Side-chain changes in a minibinder against an Aeromonas DUF2787 domain-containing protein

The starting design was a helical minibinder of 94 residues, modelled with its third and fourth helices and their connecting loop against a DUF2787 domain-containing protein from Aeromonas.

Target sequence: MTIPFQAEGQLLPVSPWLKSQLAEMVSQQRINLEPLTALTFRFNDPNYSATQGGYHPVEIRLVRGLNGWLFDTITDFSYQGYGDWAELNKELDFDFLSPEFTHIYLGVLEHDDAIELYQLWELNFQSYCQINAFQTSLTTA

Starting binder sequence: SEKEREIELLEKAIKILEDARAKYAREGDADYYRNAVKEAQELAKGYAELEVYQDVKIVIDMVREELSYIVNPDPLVNEGIVLLKIALRQVKKK

Predicted structure:
């Protein structure tokens, strides 16, 4: 089963690998896409904590557009702050629909910088998926 | 000038990490990365009055903190280098 992505209009170079990874998660849960308008994919390292480190949580959200599914956001989170007061915040936020691409410390990114950071982020994310770093979940609406 | 000093800090921090990456690629010793992080932290202290210092400190701290948990350190160091290069381009455009 595939996710019928809209063919054009992507602002960042999302790879065929990522699209197929998300489609596989939909297929494994036997989800019928027809009545749905949104999909939220979450990737969590159960060992990630402010004190132990680990692999950053990731959230990928898709929404149904007029001509197929669209990426809404890809978000990478990390703990920010000290010790017991550390909180989980958005570190990288790729918002395709606004659009706006941000890093928590560098602010709003120029489009070319966002492309470069996205490509690196996705390569890293793929490598973490290959070593089974994450527990995954899928929420539908 | 302040801008020249900001560029100087960023270029030196990038070079420290890039040199460590090259040594790690040849020899596989993660201590090259740990030593580079310490060197970059010491470098940055001489620039503590600059606004960009916080960006450099945070990126280097991010790399340091995660080096102890990740089996392959290259993704983290590569991210640090890209973030510093983005910051450098932002400073140059001012």

Binder helix 4 lay along a helical surface of the target, where nonpolar L117 and L120 sat beside acidic D113 and E116, and also reached target H103 and L106 on a strand. Helix 3 and the loop met the target's loops around Q52 to H56 and at Y105. All structures and binding effects were computed, not measured, and may be mistaken. Each mutant was compared with its parent sequence, the best design up to that point, and all changes were in the binder.

1. Once I to V at position 70 and N to F at position 78 were introduced, the predicted interaction weakened. F78 lay against target L120 as N78 had, but the shorter V70 in the loop lost target Y55, and binder P75 lost its hold on target N124. A loosened loop may have been responsible, although the two changes were not separated.

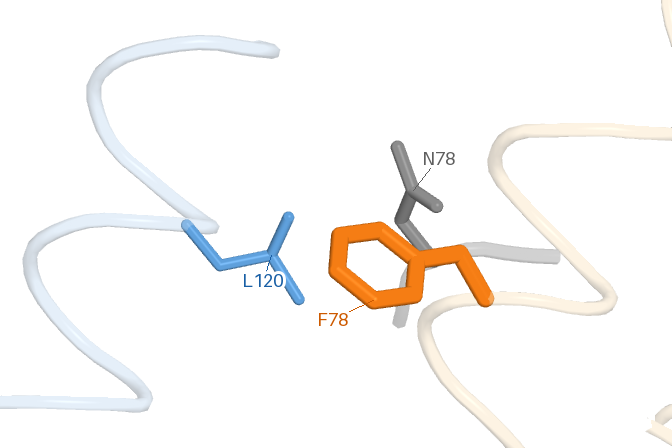
N to F at position 78 beside target L120, with the old side chain in gray, the new one in orange and the target in blue. Only one of the repeated predictions is pictured each time, with dashes for its possible hydrogen bonds; the text counts only contacts that most of the models share.

2. In the presence of E to Y at position 66 and Y to H at position 69, both in helix 3, modelled binding appeared unaffected. Y66 kept the hydrogen bond to target H56 and added packing against it. H69 gave up the bond to the backbone of target T51 but retained the contacts with Q52 and G53, suggesting an even exchange.

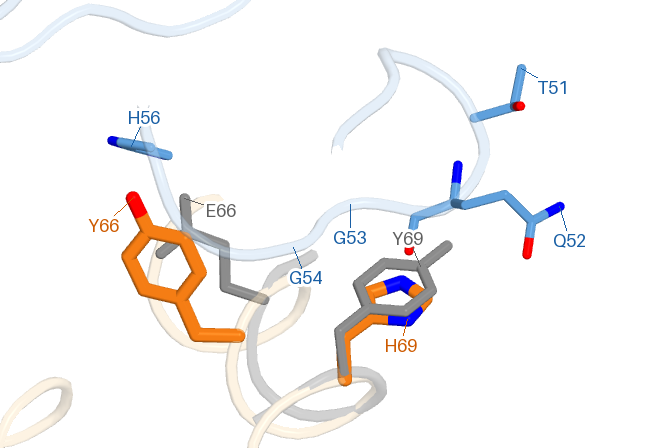
E to Y at position 66 and Y to H at position 69, with target T51, Q52, G53 and H56.

3. The variant with L to F at position 83 was predicted to bind about as well as the parent sequence. From helix 4, the ring still touched target H103 and L106 but exchanged L117 for Y105, while binder E79 gained a hydrogen bond to target N124. The site seemed to accept either large nonpolar side chain.

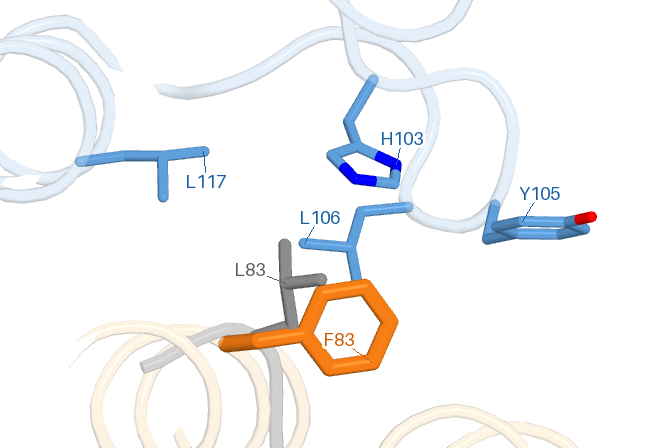
L to F at position 83, with target H103, Y105, L106 and L117.

4. Under K to E at position 38, the computed affinity did not move appreciably. Neither residue made lasting contact with the target from helix 2, which probably explained why reversing the charge mattered so little.

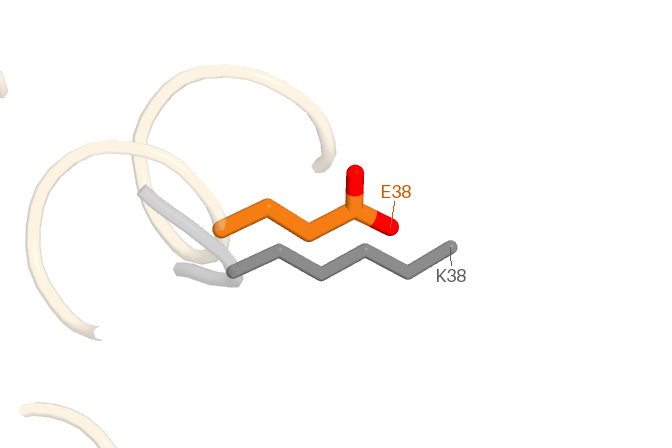
K to E at position 38, with no target residue near enough to be drawn.

5. With E to K at position 79 and V to L at position 82, the target was expected to be held far more tightly. In helix 4, E79 had sat near the like charge of target E91, whereas K79 formed a salt bridge with it. L82 met the same target residues as V82 (E116, L117 and L120) with a larger side chain, while binder L83 lost target L106. Charge pairing and fuller packing could both have contributed, and this mutant became the parent sequence.

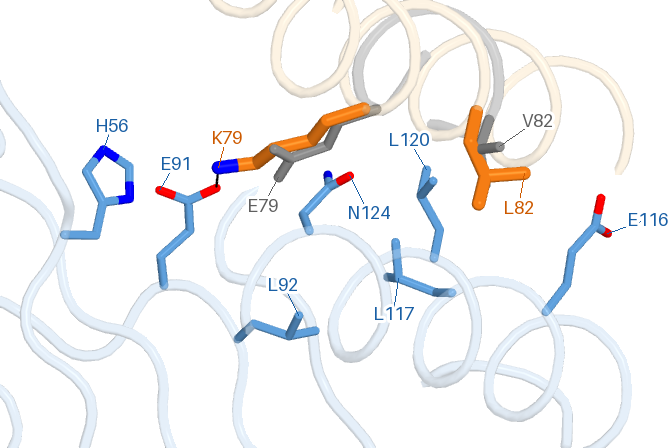
E to K at position 79 and V to L at position 82, with target residues including E91, E116, L117 and L120.

6. Once Q to M at position 90 was introduced, the predicted interaction persisted essentially unaltered. Near the end of helix 4, Q90 had hydrogen-bonded to the backbone of target L106. Methionine rested against that leucine instead, so a nonpolar contact apparently compensated for a polar one.

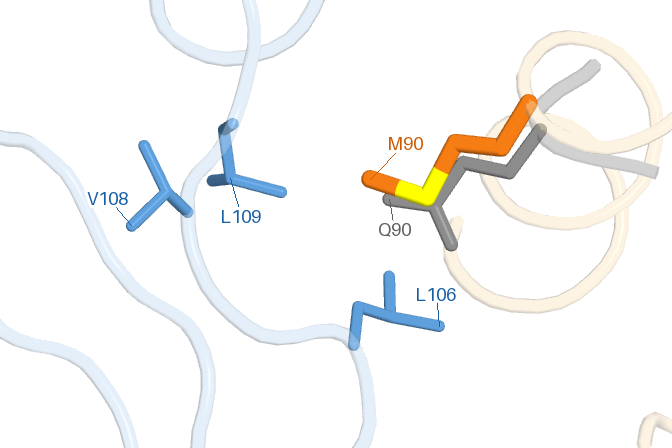
Q to M at position 90, with target L106, V108 and L109.

7. In the presence of D to E at position 55 and I to V at position 86, modelled binding appeared diminished. In helix 3, D55 had only grazed target Y105, and E55 lay against L106. In helix 4, the smaller V86 kept target L106 and D113 but no longer reached L117. The binder shifted, gaining loop contacts but losing hydrogen bonds to target H56 and N124. Reduced bulk at position 86 was a plausible cause, though it was not tested alone.

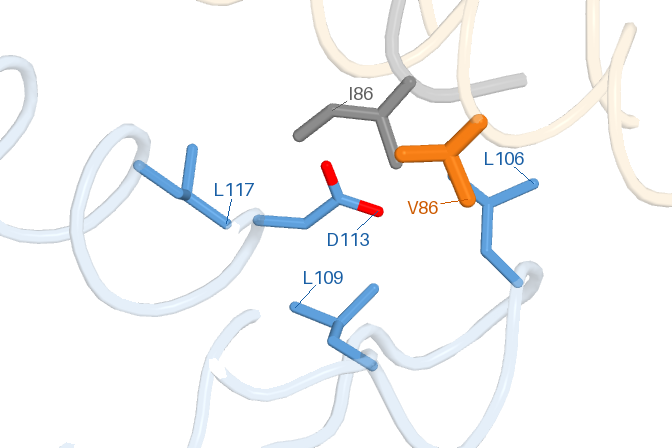
I to V at position 86, with target L106, L109, D113 and L117.

8. The variant with A to L at position 87 and Q to T at position 90 was predicted to bind about as well as the parent sequence. L87 settled against target L106, which alanine had scarcely reached, while T90 lost the hydrogen bond to that residue's backbone. The gain and loss on helix 4 may have cancelled.

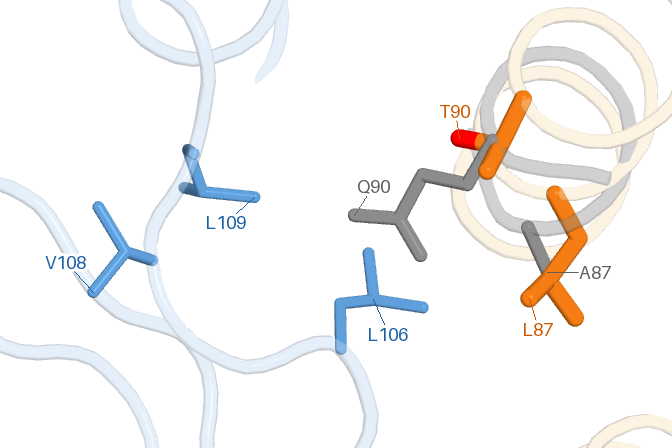
A to L at position 87 and Q to T at position 90, with target L106, V108 and L109.

9. Under R to E at position 89, the computed affinity moved sharply downward. R89 in helix 4 had formed salt bridges with target D113 and E116, whereas E89 found no stable partner. The binder shifted, and its P75 came away from target N124. This acidic patch most likely favored a positive side chain and repelled a negative one.

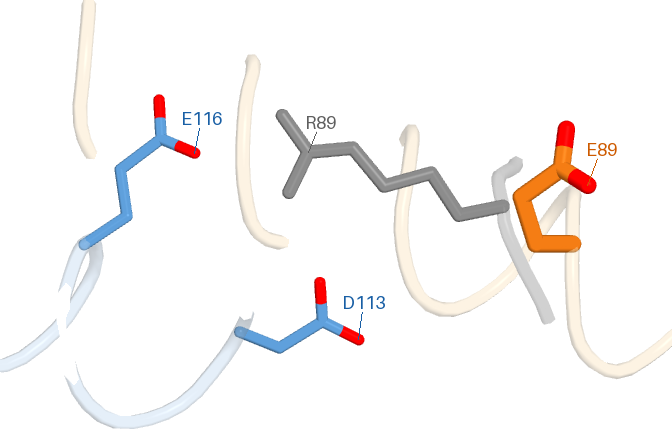
R to E at position 89, with target D113 and E116.

10. With L to A at position 82, the target was expected to be held far more weakly. Leucine had nestled against target E116, L117 and L120, but alanine only brushed E116 and L120. Binder I70 and P75 also lost target Y55 and N124, respectively. A methyl group was apparently too small to cover this largely nonpolar surface.

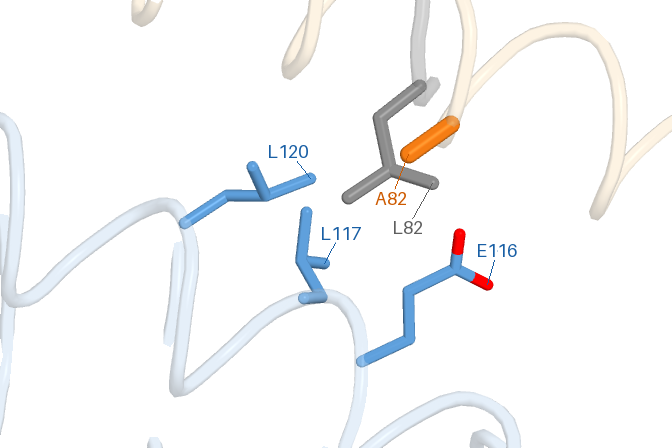
L to A at position 82, with target E116, L117 and L120.

11. Once I to R at position 70 and L to A at position 82 were introduced, the predicted interaction weakened greatly. R70 maintained the loop's packing against target Y55, while A82 made only glancing contact with target L117 and L120. Given mutant 10, the missing leucine was probably enough to explain the loss.

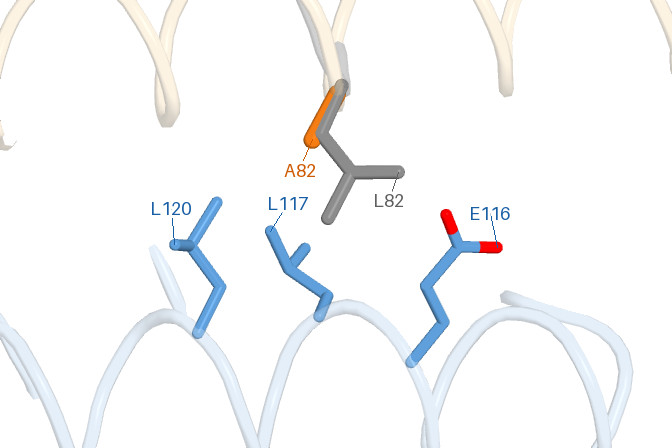
L to A at position 82, beside target E116, L117 and L120.

12. In the presence of E to V at position 65 and Q to W at position 90, modelled binding appeared unaffected. V65 in helix 3 lost a marginal contact with target A50, and W90 traded the backbone hydrogen bond to target L106 for a light touch on E110. As in mutants 6 and 8, that bond seemed dispensable.

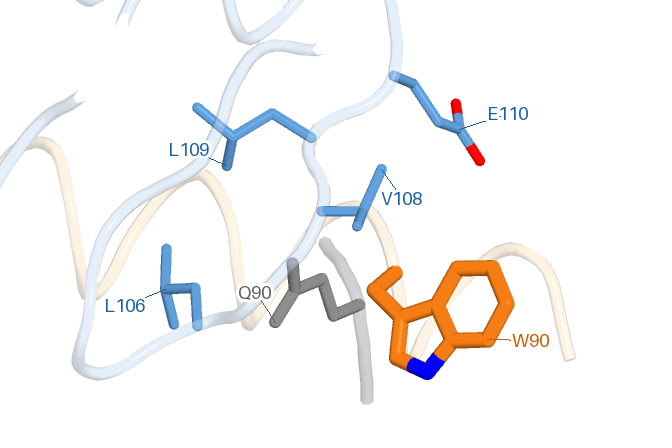
Q to W at position 90, with target L106, V108, L109 and E110.

13. The variant with Y to T at position 69 and P to H at position 75 was predicted to bind about as well as the parent sequence. T69 lay against target G53 as tyrosine had. Early in helix 4, H75 preserved the packing against target N124 and Y128 without the backbone hydrogen bond to N124, suggesting that the packing sufficed.

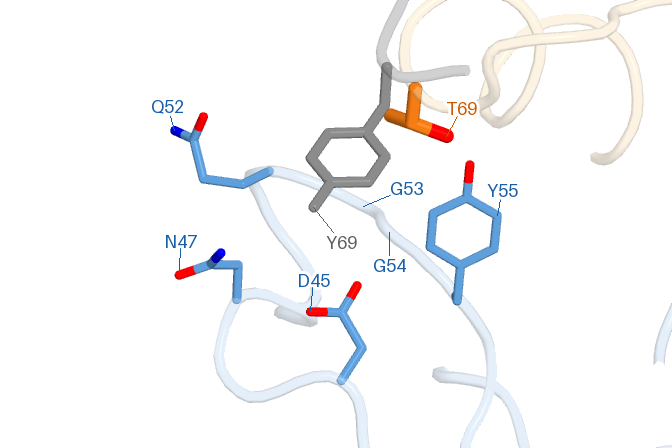
Y to T at position 69, with target residues including Q52, G53, G54 and Y55.

14. Under I to T at position 58, the computed affinity stayed about level. Both side chains reached from helix 3 to target Y105, so this contact did not seem to require a large nonpolar residue.

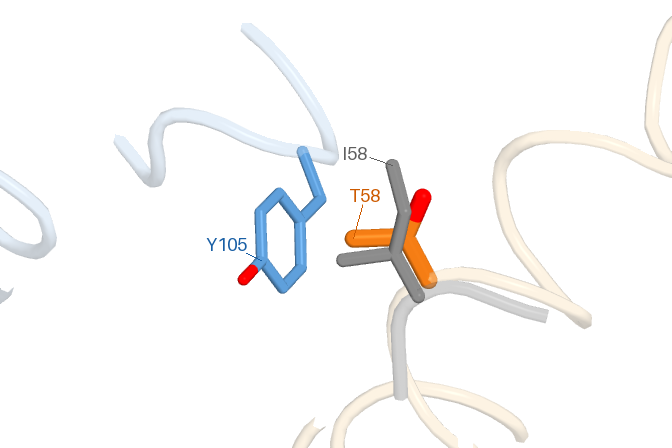
I to T at position 58, with target Y105.

15. With E to S at position 66 and L to Q at position 82, the target was expected to be held far more weakly. The short S66 lost the hydrogen bond to target H56. Q82 gained one to target E116 but left L117, and binder P75 detached from target N124 and Y128. A polar amide probably suited the target's leucines poorly, although the serine may also have contributed.

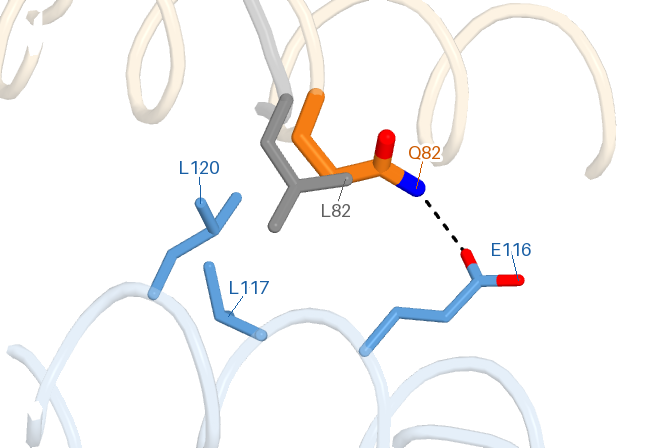
L to Q at position 82, with target E116, L117 and L120.

16. Once E to Y at position 66 and Y to H at position 69 were introduced, now alongside K79 and L82, the predicted interaction persisted largely unaltered. Y66 kept the hydrogen bond to target H56 and spread over Y48, G53, G54 and H56. H69 exchanged contact with target G53 for packing against Q52 and a bond to its backbone. Extra contact with this target loop brought no evident benefit.

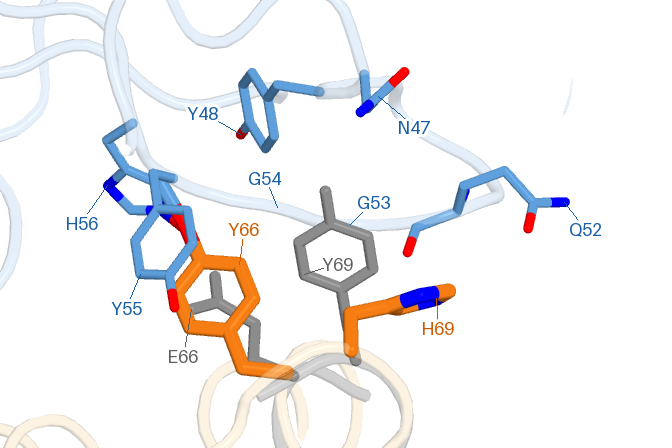
E to Y at position 66 and Y to H at position 69, with target Y48, Q52, G53, G54 and H56.

17. In the presence of I to N at position 58, modelled binding appeared enhanced. Asparagine rested against target Y105, as isoleucine and threonine had, so the contacts did not explain the gain. This mutant became the parent sequence.

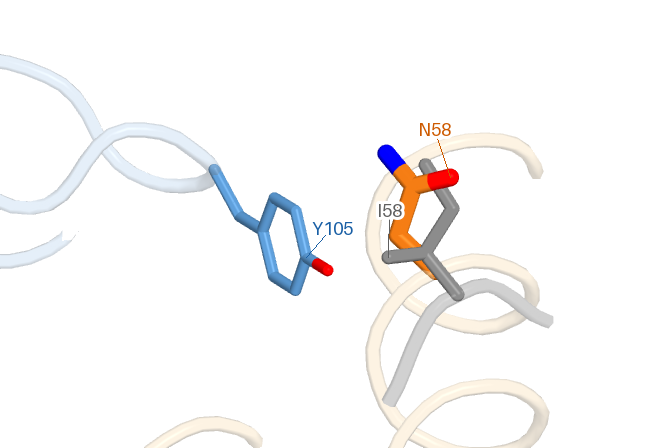
I to N at position 58, with target Y105.

18. The variant with L to P at position 76 and K to R at position 93 was predicted to bind the target better. Near the start of helix 4, P76 lightly touched target Y128, where leucine had made no lasting contact. At the far end, R93 stayed against target E110 but formed its salt bridge with D113 instead of E110. In the binder loop, I70 gained target Y128 and the V71 backbone hydrogen-bonded to target Y55. Proline may have steadied the loop, and arginine may have suited the acidic patch, but neither was tested alone. Both were kept.

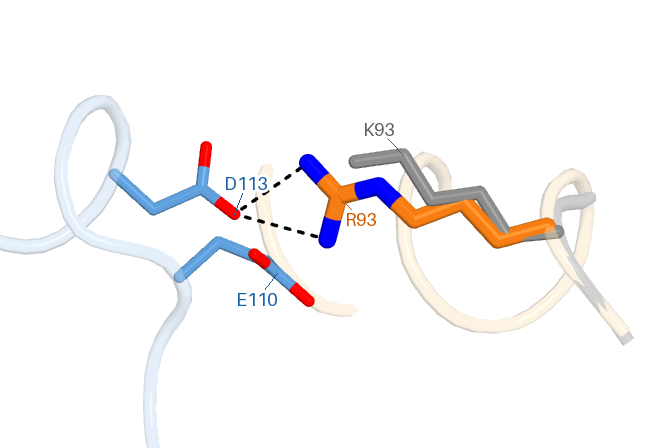
K to R at position 93, with target E110 and D113.

Mutant 18 was the best design overall, with a confidently modelled interface and far better predicted binding than the start. It carried I to N at position 58, L to P at position 76, E to K at position 79, V to L at position 82 and K to R at position 93.

Final binder sequence: SEKEREIELLEKAIKILEDARAKYAREGDADYYRNAVKEAQELAKGYAELEVYQDVKNVIDMVREELSYIVNPDPPVNKGILLLKIALRQVKRK

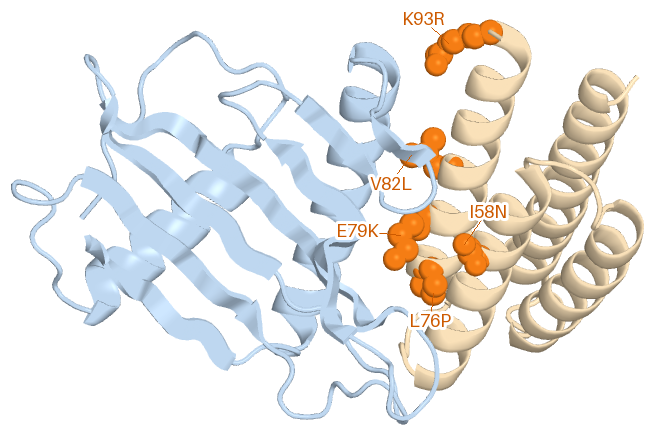
The final complex, with the target in pale blue, the binder in pale orange and the side chains that differ from the start as orange spheres.

The predictions favored a binder whose helix 4 combined nonpolar bulk with positive charge. Leucine at position 82, leucine or phenylalanine at 83 and probably isoleucine at 86 suited the surface formed by target L106, L117 and L120. Around them, R89 paired with target D113 and E116, while K79 and R93, each favored together with another change, paired with target E91 and D113, respectively. Asparagine was preferred at position 58, and the best design held target Y55 and Y128 with I70, with P76 nearby. Positions 69 and 90 tolerated varied side chains, and position 66 accepted glutamate or tyrosine, both able to hydrogen-bond to target H56. The predictions weighed most clearly against alanine at 82 and a negative charge at 89. With less certainty, because the changes came in pairs, they also disfavored glutamine at 82, glutamate at 79 and shorter side chains at 66, 70 and 86.